# Shaping a nanobody interface against a Burkholderia DUF3455 protein

The target was a DUF3455 domain-containing protein from Burkholderia. Its binding site was a surface of β-strands and adjoining loops, where aromatic and aliphatic side chains lay among polar groups and several arginines.

Target sequence: HDATVPDSLRGAHAEAWQETLMAVGDQVYRCRRVPAQAADTPGASAGDTLRWLPYGPEATLVDARGRSVGALTPGRYFLAHDGSFAVGKTEAATIVDASALPWVRYTIAASTRARGGRDGRMTRVSTVIRINTRGGLPASDSCRLEGTQLYVPYFATYLVYRPAAAAR

The binder was a 118-residue nanobody (VHH), starting from this sequence: QVQLQESGGGLVQPGGSLRLSCAASGFTLDGGFMSWVRQAPGEGREWVSSINLEFGSTYYADSVKGRFTIARDNVKNTLYLLMDSLKSDDTAVYYCARIDSLDETLSWGQGTQVTVSS

The two are predicted to dock like this:
């Protein structure tokens, strides 16, 4: 299952594949004012432009049997219905298909147990890799009303890993 | 500067109900994502419920689905967790949380204690 992961998204440490999830939902953007590049011409006004900036995905996480098992929310929160969750931090990204969101390696900064202190879907997750992305890019980089949000449909596969066990 | 203050916890008998409140300041409840997370004694944090503040979509952990309802009041700038049919294993400190998508800062409230015991 790791054969489709580009070398740029592989980690330096041994990792054990735990589960493959699909995300079905949207990449969310917020319209933000960003500085425009100043013109070289003297006297030309450098103005701000309004751009869609990524806010993060909002999606349902679905297991291999097609069951909804959790949600992925802005802030890179992988929330499982069993009450466990993991918080990701973008470590690396690569463009595989320019018409879709990049493929991404997330390092997990925090992961928790499920109800009653039991191991859950997200317990001890160390890495998540987003692959096979489709959609999620806005039709235009610019927007007209600061503060508005745009939801762009996307689908992706998320490979979930835990640290490899020492000498099993 | 985001601030979250939970209230409404207390001691309740099994089968009882409580409404938790999370008063927000430093931002408005006009978009983004907010969550309730709980921590029972001696355990790690457990996700309970989340809401998409723009579209109103709600998400629940299996352990609370059908018993808890997440809701918001934009006029009071307050997030709620309506808890019905409480069980002893719902005993925990309950936190509301917000994720700032721009700087990825997770903001937590101080928590409110819920104790379900006979």
């Amino acid at each position: 299952h790791d054969a489709t992961v580009p070398d740029s998204l592989r980690g330096a440490h041994a990792e054990a594949w735990q589960e493959t999830l699909m995300a079905v939902g949207d990449q969310v953007y917020r319209c933000r004012r960003v500085p425009a590049q100043a013109a070289d011409t003297p006297g030309a006004s450098a103005g701000d432009t309004l751009r869609w900036l990524p806010y993060g995905p909002e999606a349902t996480l679905v297991d291999a049997r097609g069951r909804s098992v959790g949600a992925l929310t802005p802030g890179r929160y992988f929330l499982a219905h069993d009450g466990s969750f993991a918080v990701g931090k973008t470590e690396a990204a690569t463009i595989v298909d320019a018409s879709a969101l990049p493929w991404v390696r997330y390092t997990i900064a925090a992961s928790t147990r499920a109800r009653g202190g039991r191991d859950g879907r997200m317990t001890r997750v160390s890495t998540v890799i987003r692959i096979n992305t489709r959609g999620g890019l806005p039709a235009s980089d610019s927007c007209r009303l600061e503060g508005t949000q745009l939801y762009v449909p996307y689908f992706a596969t998320y490979l979930v890993y835990r640290p490899a066990a020492a000498a099993r | 500067q985001v601030q979250l203050q939970e209230s409404g916890g207390g001691l309740v008998q099994p089968g009882g109900s409580l409404r938790l409140s999370c008063a927000a300041s430093g931002f408005t409840l006009d978009g983004g994502f907010m969550s309730w997370v709980r921590q029972a004694p001696g355990e790690g944090r457990e996700w309970v419920s989340s809401i998409n503040l723009e579209f109103g979509s709600t998400y629940y952990a299996d352990s609370v689905k059908g018993r808890f309802t997440i809701a918001r009041d934009n006029v009071k700038n307050t997030l709620y967790l309506l808890m019905d049919s409480l069980k002893s294993d719902d005993t925990a400190v309950y936190y509301c949380a917000r994720i700032d998508s721009l700087d990825e800062t997770l903001s937590w409230g101080q928590g409110t204690q819920v104790t379900v015991s006979s």

Nothing was measured in an assay; all structures and effects on binding were model predictions. Residues are numbered sequentially along each chain, not by an antibody scheme.

In the starting complex, all three of the binder's complementarity-determining regions (CDRs) touched the target. Its framework also took part: Trp47 rested against target Leu79, Ala80, Gly83 and Phe85, and Asp89 formed a salt bridge with target Arg115. Each step made one swap in the running best and was judged against that design.

## Step 1. Asp100→Pro

With Asp100→Pro in CDR3, the binder was predicted to bind more weakly. The aspartate had made no steady contact with the target, and the variant could not be placed reliably, so contacts did not explain the result. The starting design remained the running best.

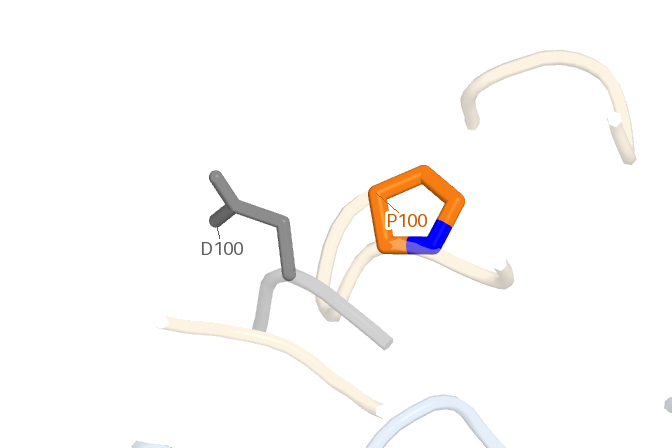
Asp100→Pro, with the old side chain gray and the new one orange; target residues, blue in the close-ups, are too distant to appear here. These views use one predicted model apiece and draw its polar contacts as dashes; the text goes by what most predictions agree on, which may be fewer bonds.

## Step 2. Phe33→Leu

The CDR1 swap Phe33→Leu was computed to be favorable and was carried forward. Phenylalanine had lain against target Glu58, Thr73 and Pro74, whereas leucine met target Tyr77 in a shifted pose. Binder Asn52 exchanged its hydrogen bond to target Glu58 for bonds to Thr73 and the Pro74 backbone, and binder Glu46 reached target Ala114. Meanwhile, binder Glu54 and Phe55 left target Gln149 and Tyr151, respectively. The smaller side chain probably let the whole binder settle differently.

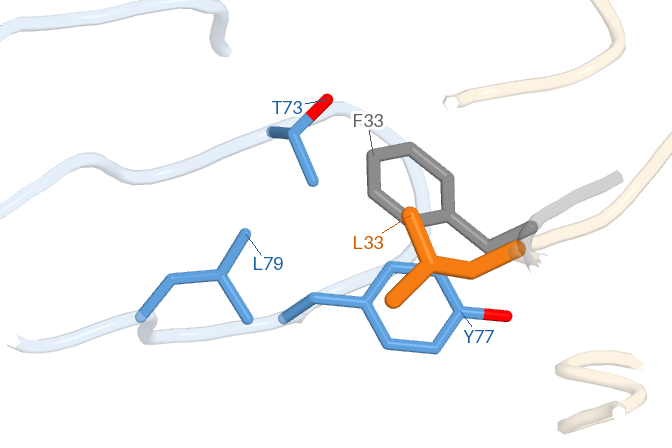
Phe33→Leu beside target Thr73, Tyr77 and Leu79, with the old binder superimposed on the new pose.

## Step 3. Leu33→Val

Leu33→Val was expected to reduce affinity sharply, so leucine stayed. Where leucine had packed against target Tyr77, valine only grazed Thr73, Pro74 and Tyr77. Binder Ile99 also lost its backbone hydrogen bond to that tyrosine. New packing of binder Val37 against target Phe85, and of binder Glu104 against target Arg76, did not compensate. Valine, shorter and branched nearer the backbone, apparently fitted the space poorly.

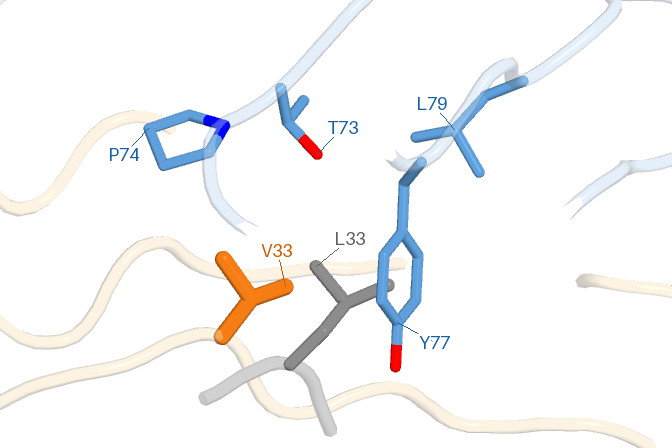
Leu33→Val with target Thr73, Pro74, Tyr77 and Leu79.

## Step 4. Phe55→Glu

In CDR2, Phe55→Glu was computed to be strongly unfavorable and was dropped. The binder's phenyl ring had nestled among target Val28, Tyr55, Pro74 and Gln149; with glutamate, no dependable pose emerged. Burying a carboxylate is costly, and this largely nonpolar patch probably needed the broad surface of a ring.

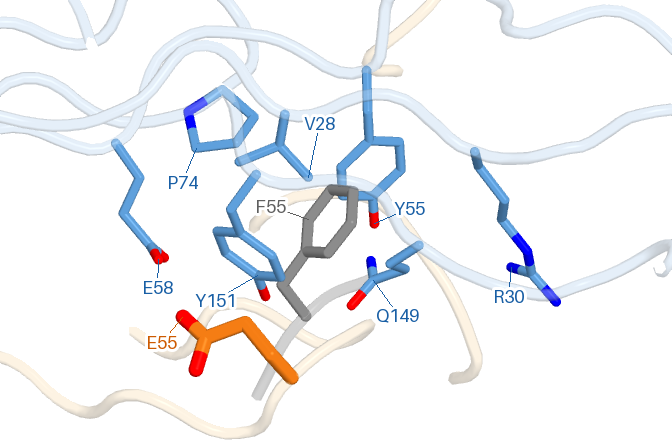
Phe55→Glu among target Val28, Arg30, Tyr55, Glu58, Pro74, Gln149 and Tyr151.

## Step 5. Tyr59→Val

The variant carrying Tyr59→Val, also in CDR2, was predicted to bind far more weakly and was set aside. Tyrosine had hydrogen-bonded to target Glu58 and Thr73 while covering Ala71, Thr73 and Leu79. The variant's placement was uncertain, but valine has neither the reach nor the hydroxyl to reproduce that arrangement.

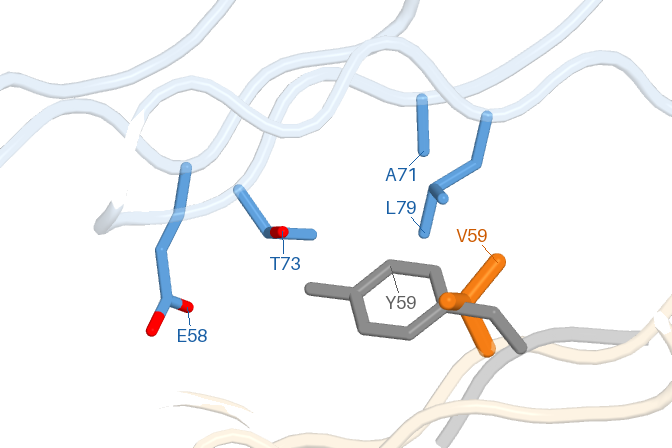
Tyr59→Val near target Glu58, Ala71, Thr73 and Leu79.

## Step 6. Asn52→Tyr

A large reduction in affinity was expected from Asn52→Tyr, and asparagine was retained. This small CDR2 residue had formed hydrogen bonds with target Thr73 and the backbone of Pro74. Tyrosine gave no trustworthy complex, perhaps because its ring could not fit where a compact amide approached the target's main chain.

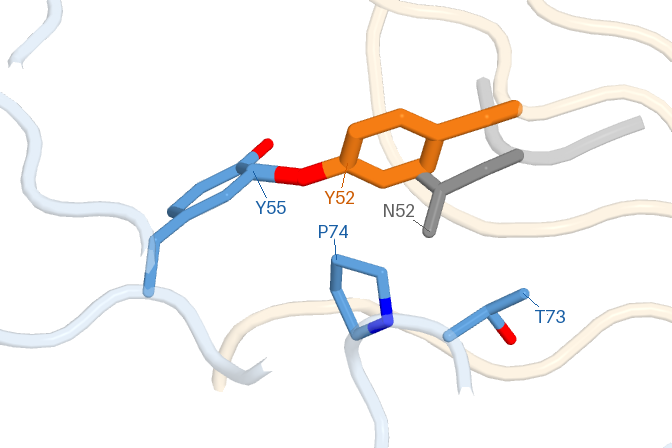
Asn52→Tyr alongside target Tyr55, Thr73 and Pro74.

## Step 7. Leu33→Ile

Leu33→Ile was computed to be highly unfavorable, leaving the running best unchanged. Leucine had rested on target Tyr77, while its isomer left the binder without a well-defined pose. Isoleucine matches leucine in size but branches at the β-carbon, like valine, which suggested that shape mattered at this CDR1 position.

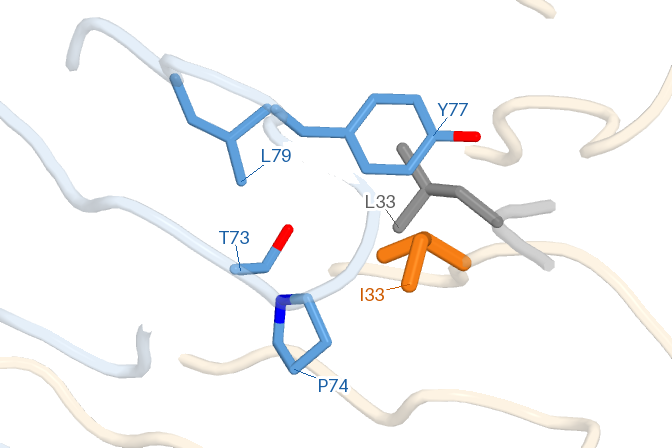
Leu33→Ile with target Thr73, Pro74, Tyr77 and Leu79.

## Step 8. Tyr59→Trp

Tyr59→Trp was expected to reduce affinity greatly and was not kept. No reliable pose showed whether tryptophan could cover target Ala71 and Leu79 as tyrosine had. Aromatic character alone seemed insufficient: the indole is bulkier and lacks the hydroxyl suited to target Glu58 and Thr73.

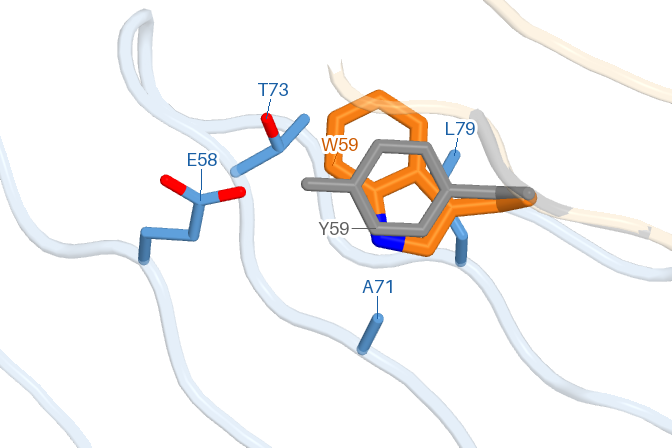
Tyr59→Trp near target Glu58, Ala71, Thr73 and Leu79, with the variant overlaid on the earlier pose.

## Step 9. Phe55→Ser

After Phe55→Ser, the binder was predicted to bind much more weakly, so phenylalanine remained. The modelled complex was uncertain, and serine was probably too small to span target Val28, Tyr55, Pro74 and Gln149. Since neutral serine and charged glutamate both fared badly, loss of the ring was the simplest shared explanation.

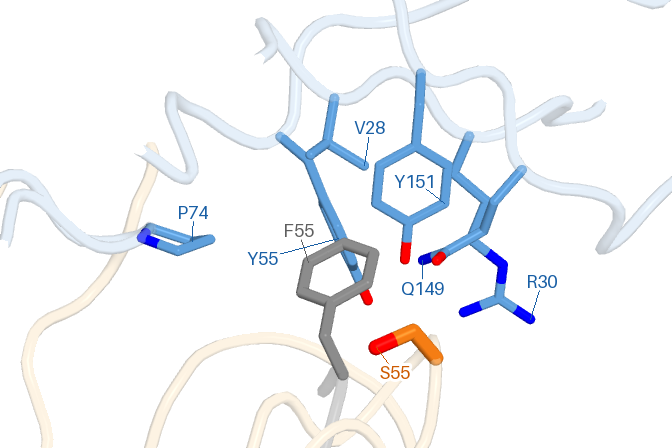
Phe55→Ser among target Val28, Arg30, Tyr55, Pro74, Gln149 and Tyr151.

## Step 10. Tyr59→Asn

The swap Tyr59→Asn was computed to be very unfavorable and was discarded. The variant found no convincing position on the target. An amide can form hydrogen bonds, but on so short a side chain it probably could not reach target Glu58 and Thr73 or replace the ring against Ala71 and Leu79.

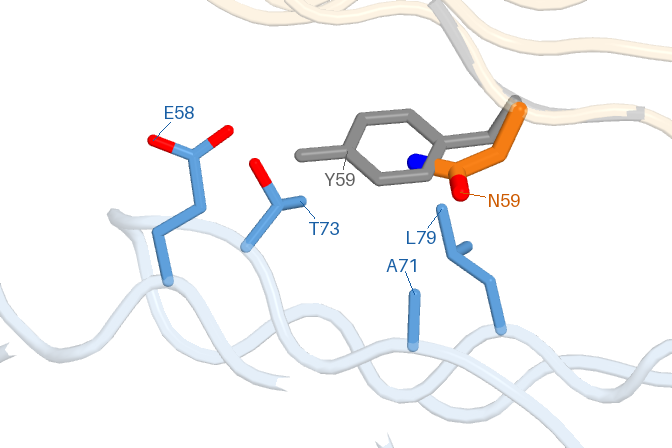
Tyr59→Asn, superimposed on the earlier pose, with target Glu58, Ala71, Thr73 and Leu79.

## Step 11. Asp100→Pro

Asp100→Pro, now made in the Leu33 background, was expected to enhance affinity and entered the running best. Aspartate had only brushed target Tyr77, whereas proline formed a backbone hydrogen bond to it, although binder Glu104 lost its packing against target Lys89. Proline has no amide hydrogen to donate, so its ring may have held CDR3 with the carbonyl well placed as an acceptor.

The same swap had been computed to be unfavorable in step 1. The backgrounds differed only at binder position 33, so the value of the proline depended on that residue, plausibly through the shifted pose.

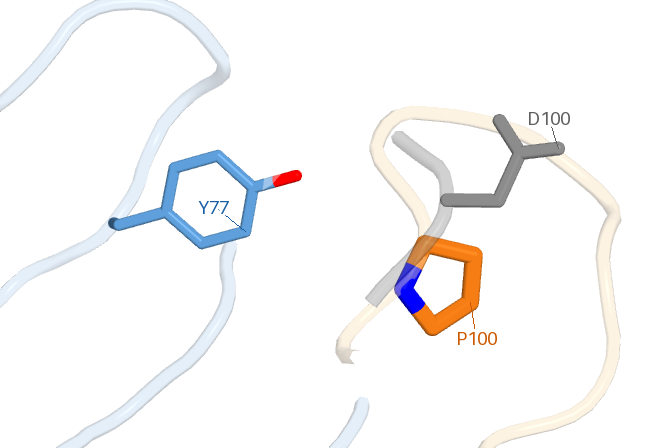
Asp100→Pro beside target Tyr77.

## Step 12. Leu33→Ile

With Pro100 in place, the Leu33→Ile variant was predicted to bind far more weakly, and leucine was again retained. Packing against target Tyr77 gave way to an unresolved pose, as in step 7. The change in CDR3 had evidently not made β-branching acceptable here.

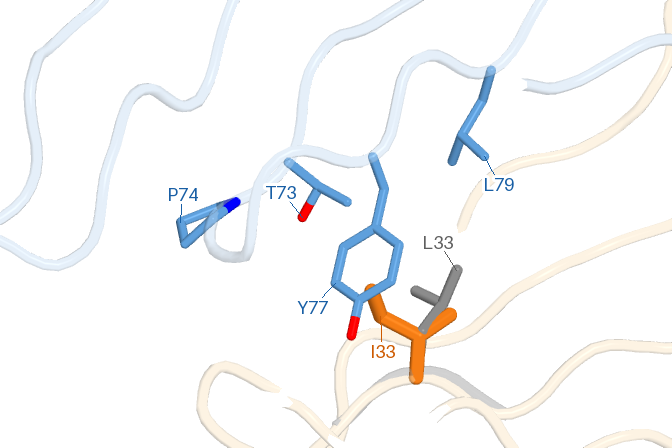
Leu33→Ile, overlaid on the earlier pose, with target Thr73, Pro74, Tyr77 and Leu79.

## Step 13. Tyr59→Lys

Tyr59→Lys was computed to be strongly unfavorable and was rejected. Lysine might in principle pair with target Glu58, to which tyrosine had hydrogen-bonded, but no credible complex supported this. A flexible, charged chain was probably a poor substitute for a flat ring over target Ala71, Thr73 and Leu79.

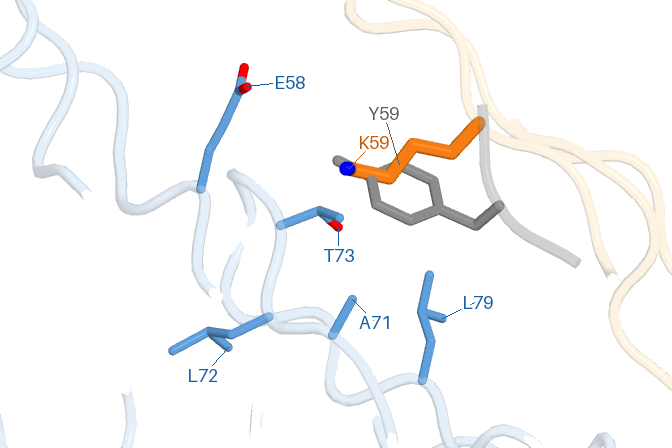
Tyr59→Lys near target Glu58, Ala71, Leu72, Thr73 and Leu79.

## Step 14. Ser101→Met

Predicted affinity was essentially unchanged by Ser101→Met in CDR3, so serine stayed. Serine had made backbone hydrogen bonds to target Arg76 and Tyr77. Methionine kept the bond to Arg76, lost that to Tyr77 and added packing against target Gly75. The gain and loss may have roughly cancelled.

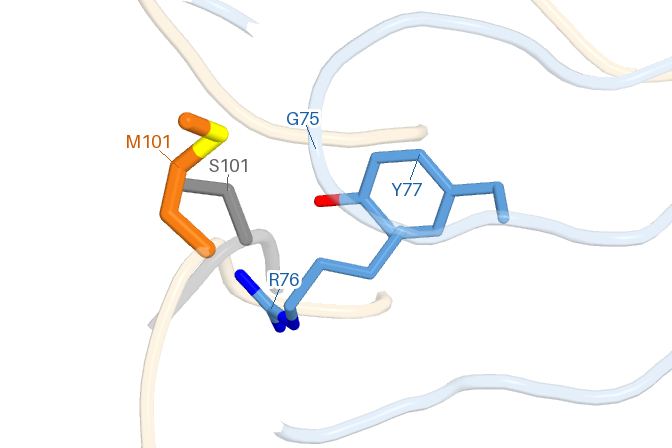
Ser101→Met with target Gly75, Arg76 and Tyr77.

## Step 15. Glu54→Tyr

The CDR2 swap Glu54→Tyr was expected to reduce affinity severely and was not adopted. Glutamate had formed a salt bridge with target Arg30 and leaned on target Tyr55. The variant could not be positioned with confidence; loss of the charge pair, added bulk or both may have been responsible.

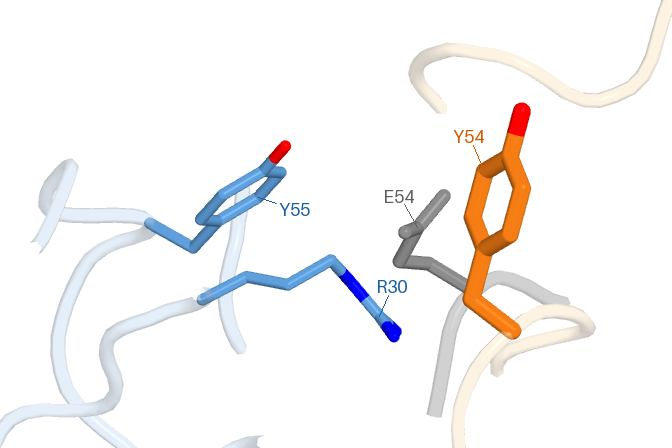
Glu54→Tyr beside target Arg30 and Tyr55, with the variant placed on the earlier pose.

## Step 16. Gly32→Arg

With Gly32→Arg in CDR1, the binder was predicted to bind much more weakly, and glycine was kept. Glycine had scarcely touched target Tyr77, and the variant had no secure pose, so contacts explained little. Arginine may have crowded the interface or disturbed a backbone conformation that suited glycine.

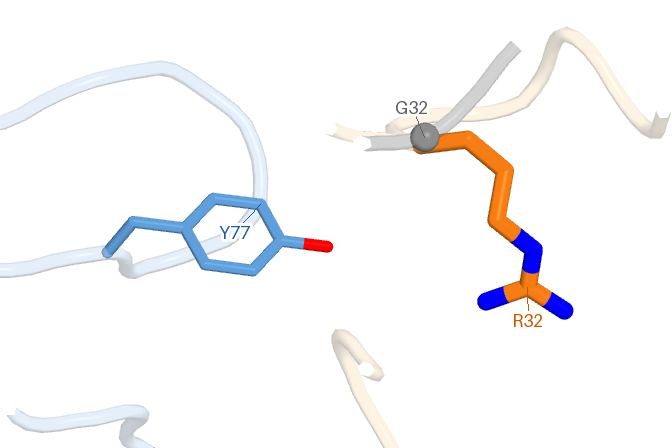
Gly32→Arg next to target Tyr77.

## Step 17. Leu106→Ile

Leu106→Ile in CDR3 was computed to be favorable and was carried forward. In the running best, leucine had lacked a persistent target contact, whereas isoleucine packed against target Ala110. Binder Glu104 also gained contact with target Ala109, while binder Ser101 lost its backbone hydrogen bond to target Tyr77. The added packing on these small nonpolar residues apparently outweighed that loss. The exchange that had been so costly at position 33 thus suited a different environment.

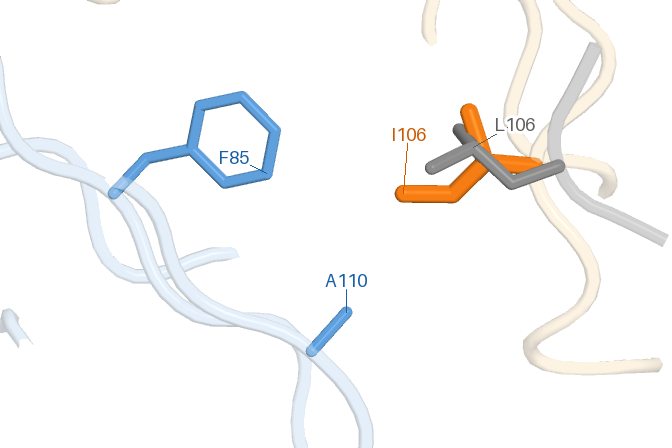
Leu106→Ile with target Phe85 and Ala110.

## What the target wants from a binder

The overall best design carried Phe33→Leu + Asp100→Pro + Leu106→Ile. It was predicted to bind far more tightly than the start, and its interface was modelled with confidence.

Final sequence: QVQLQESGGGLVQPGGSLRLSCAASGFTLDGGLMSWVRQAPGEGREWVSSINLEFGSTYYADSVKGRFTIARDNVKNTLYLLMDSLKSDDTAVYYCARIPSLDETISWGQGTQVTVSS

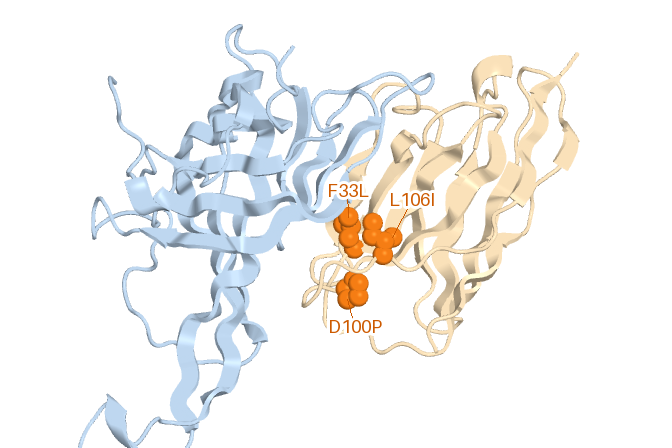
The final complex, with the target pale blue, the binder pale orange and the side chains changed from the start as orange spheres.

The predictions favored a binder that gathered around target Tyr77, with Leu33 and Ile99 supplying aliphatic packing and Pro100 a backbone hydrogen bond. Proline helped only once Leu33 was present. Further along CDR3, Glu104 paired with target Arg76, and isoleucine was preferred to leucine at 106, against target Ala110. Position 101 bonded through its backbone and tolerated either serine or methionine.

In CDR2, the predictions favored a small amide at 52 for target Thr73 and Pro74, an acid at 54 for target Arg30, and a hydrophobic ring at 55 for the patch around target Val28 and Tyr55. At 59 they favored tyrosine, which combined packing with a hydrogen bond to target Thr73; its earlier bond to target Glu58 was not seen in the final model. Framework contacts, including Trp47 against target Leu79 and Phe85 and Asp89 with target Arg115, persisted but were never tested by a swap.

The changes to avoid, by these predictions, were β-branched residues at binder position 33, arginine in place of Gly32, a bulky ring at 52 or 54, and small polar or acidic residues at 55. Every replacement tried for Tyr59, even an aromatic one, was strongly disfavored.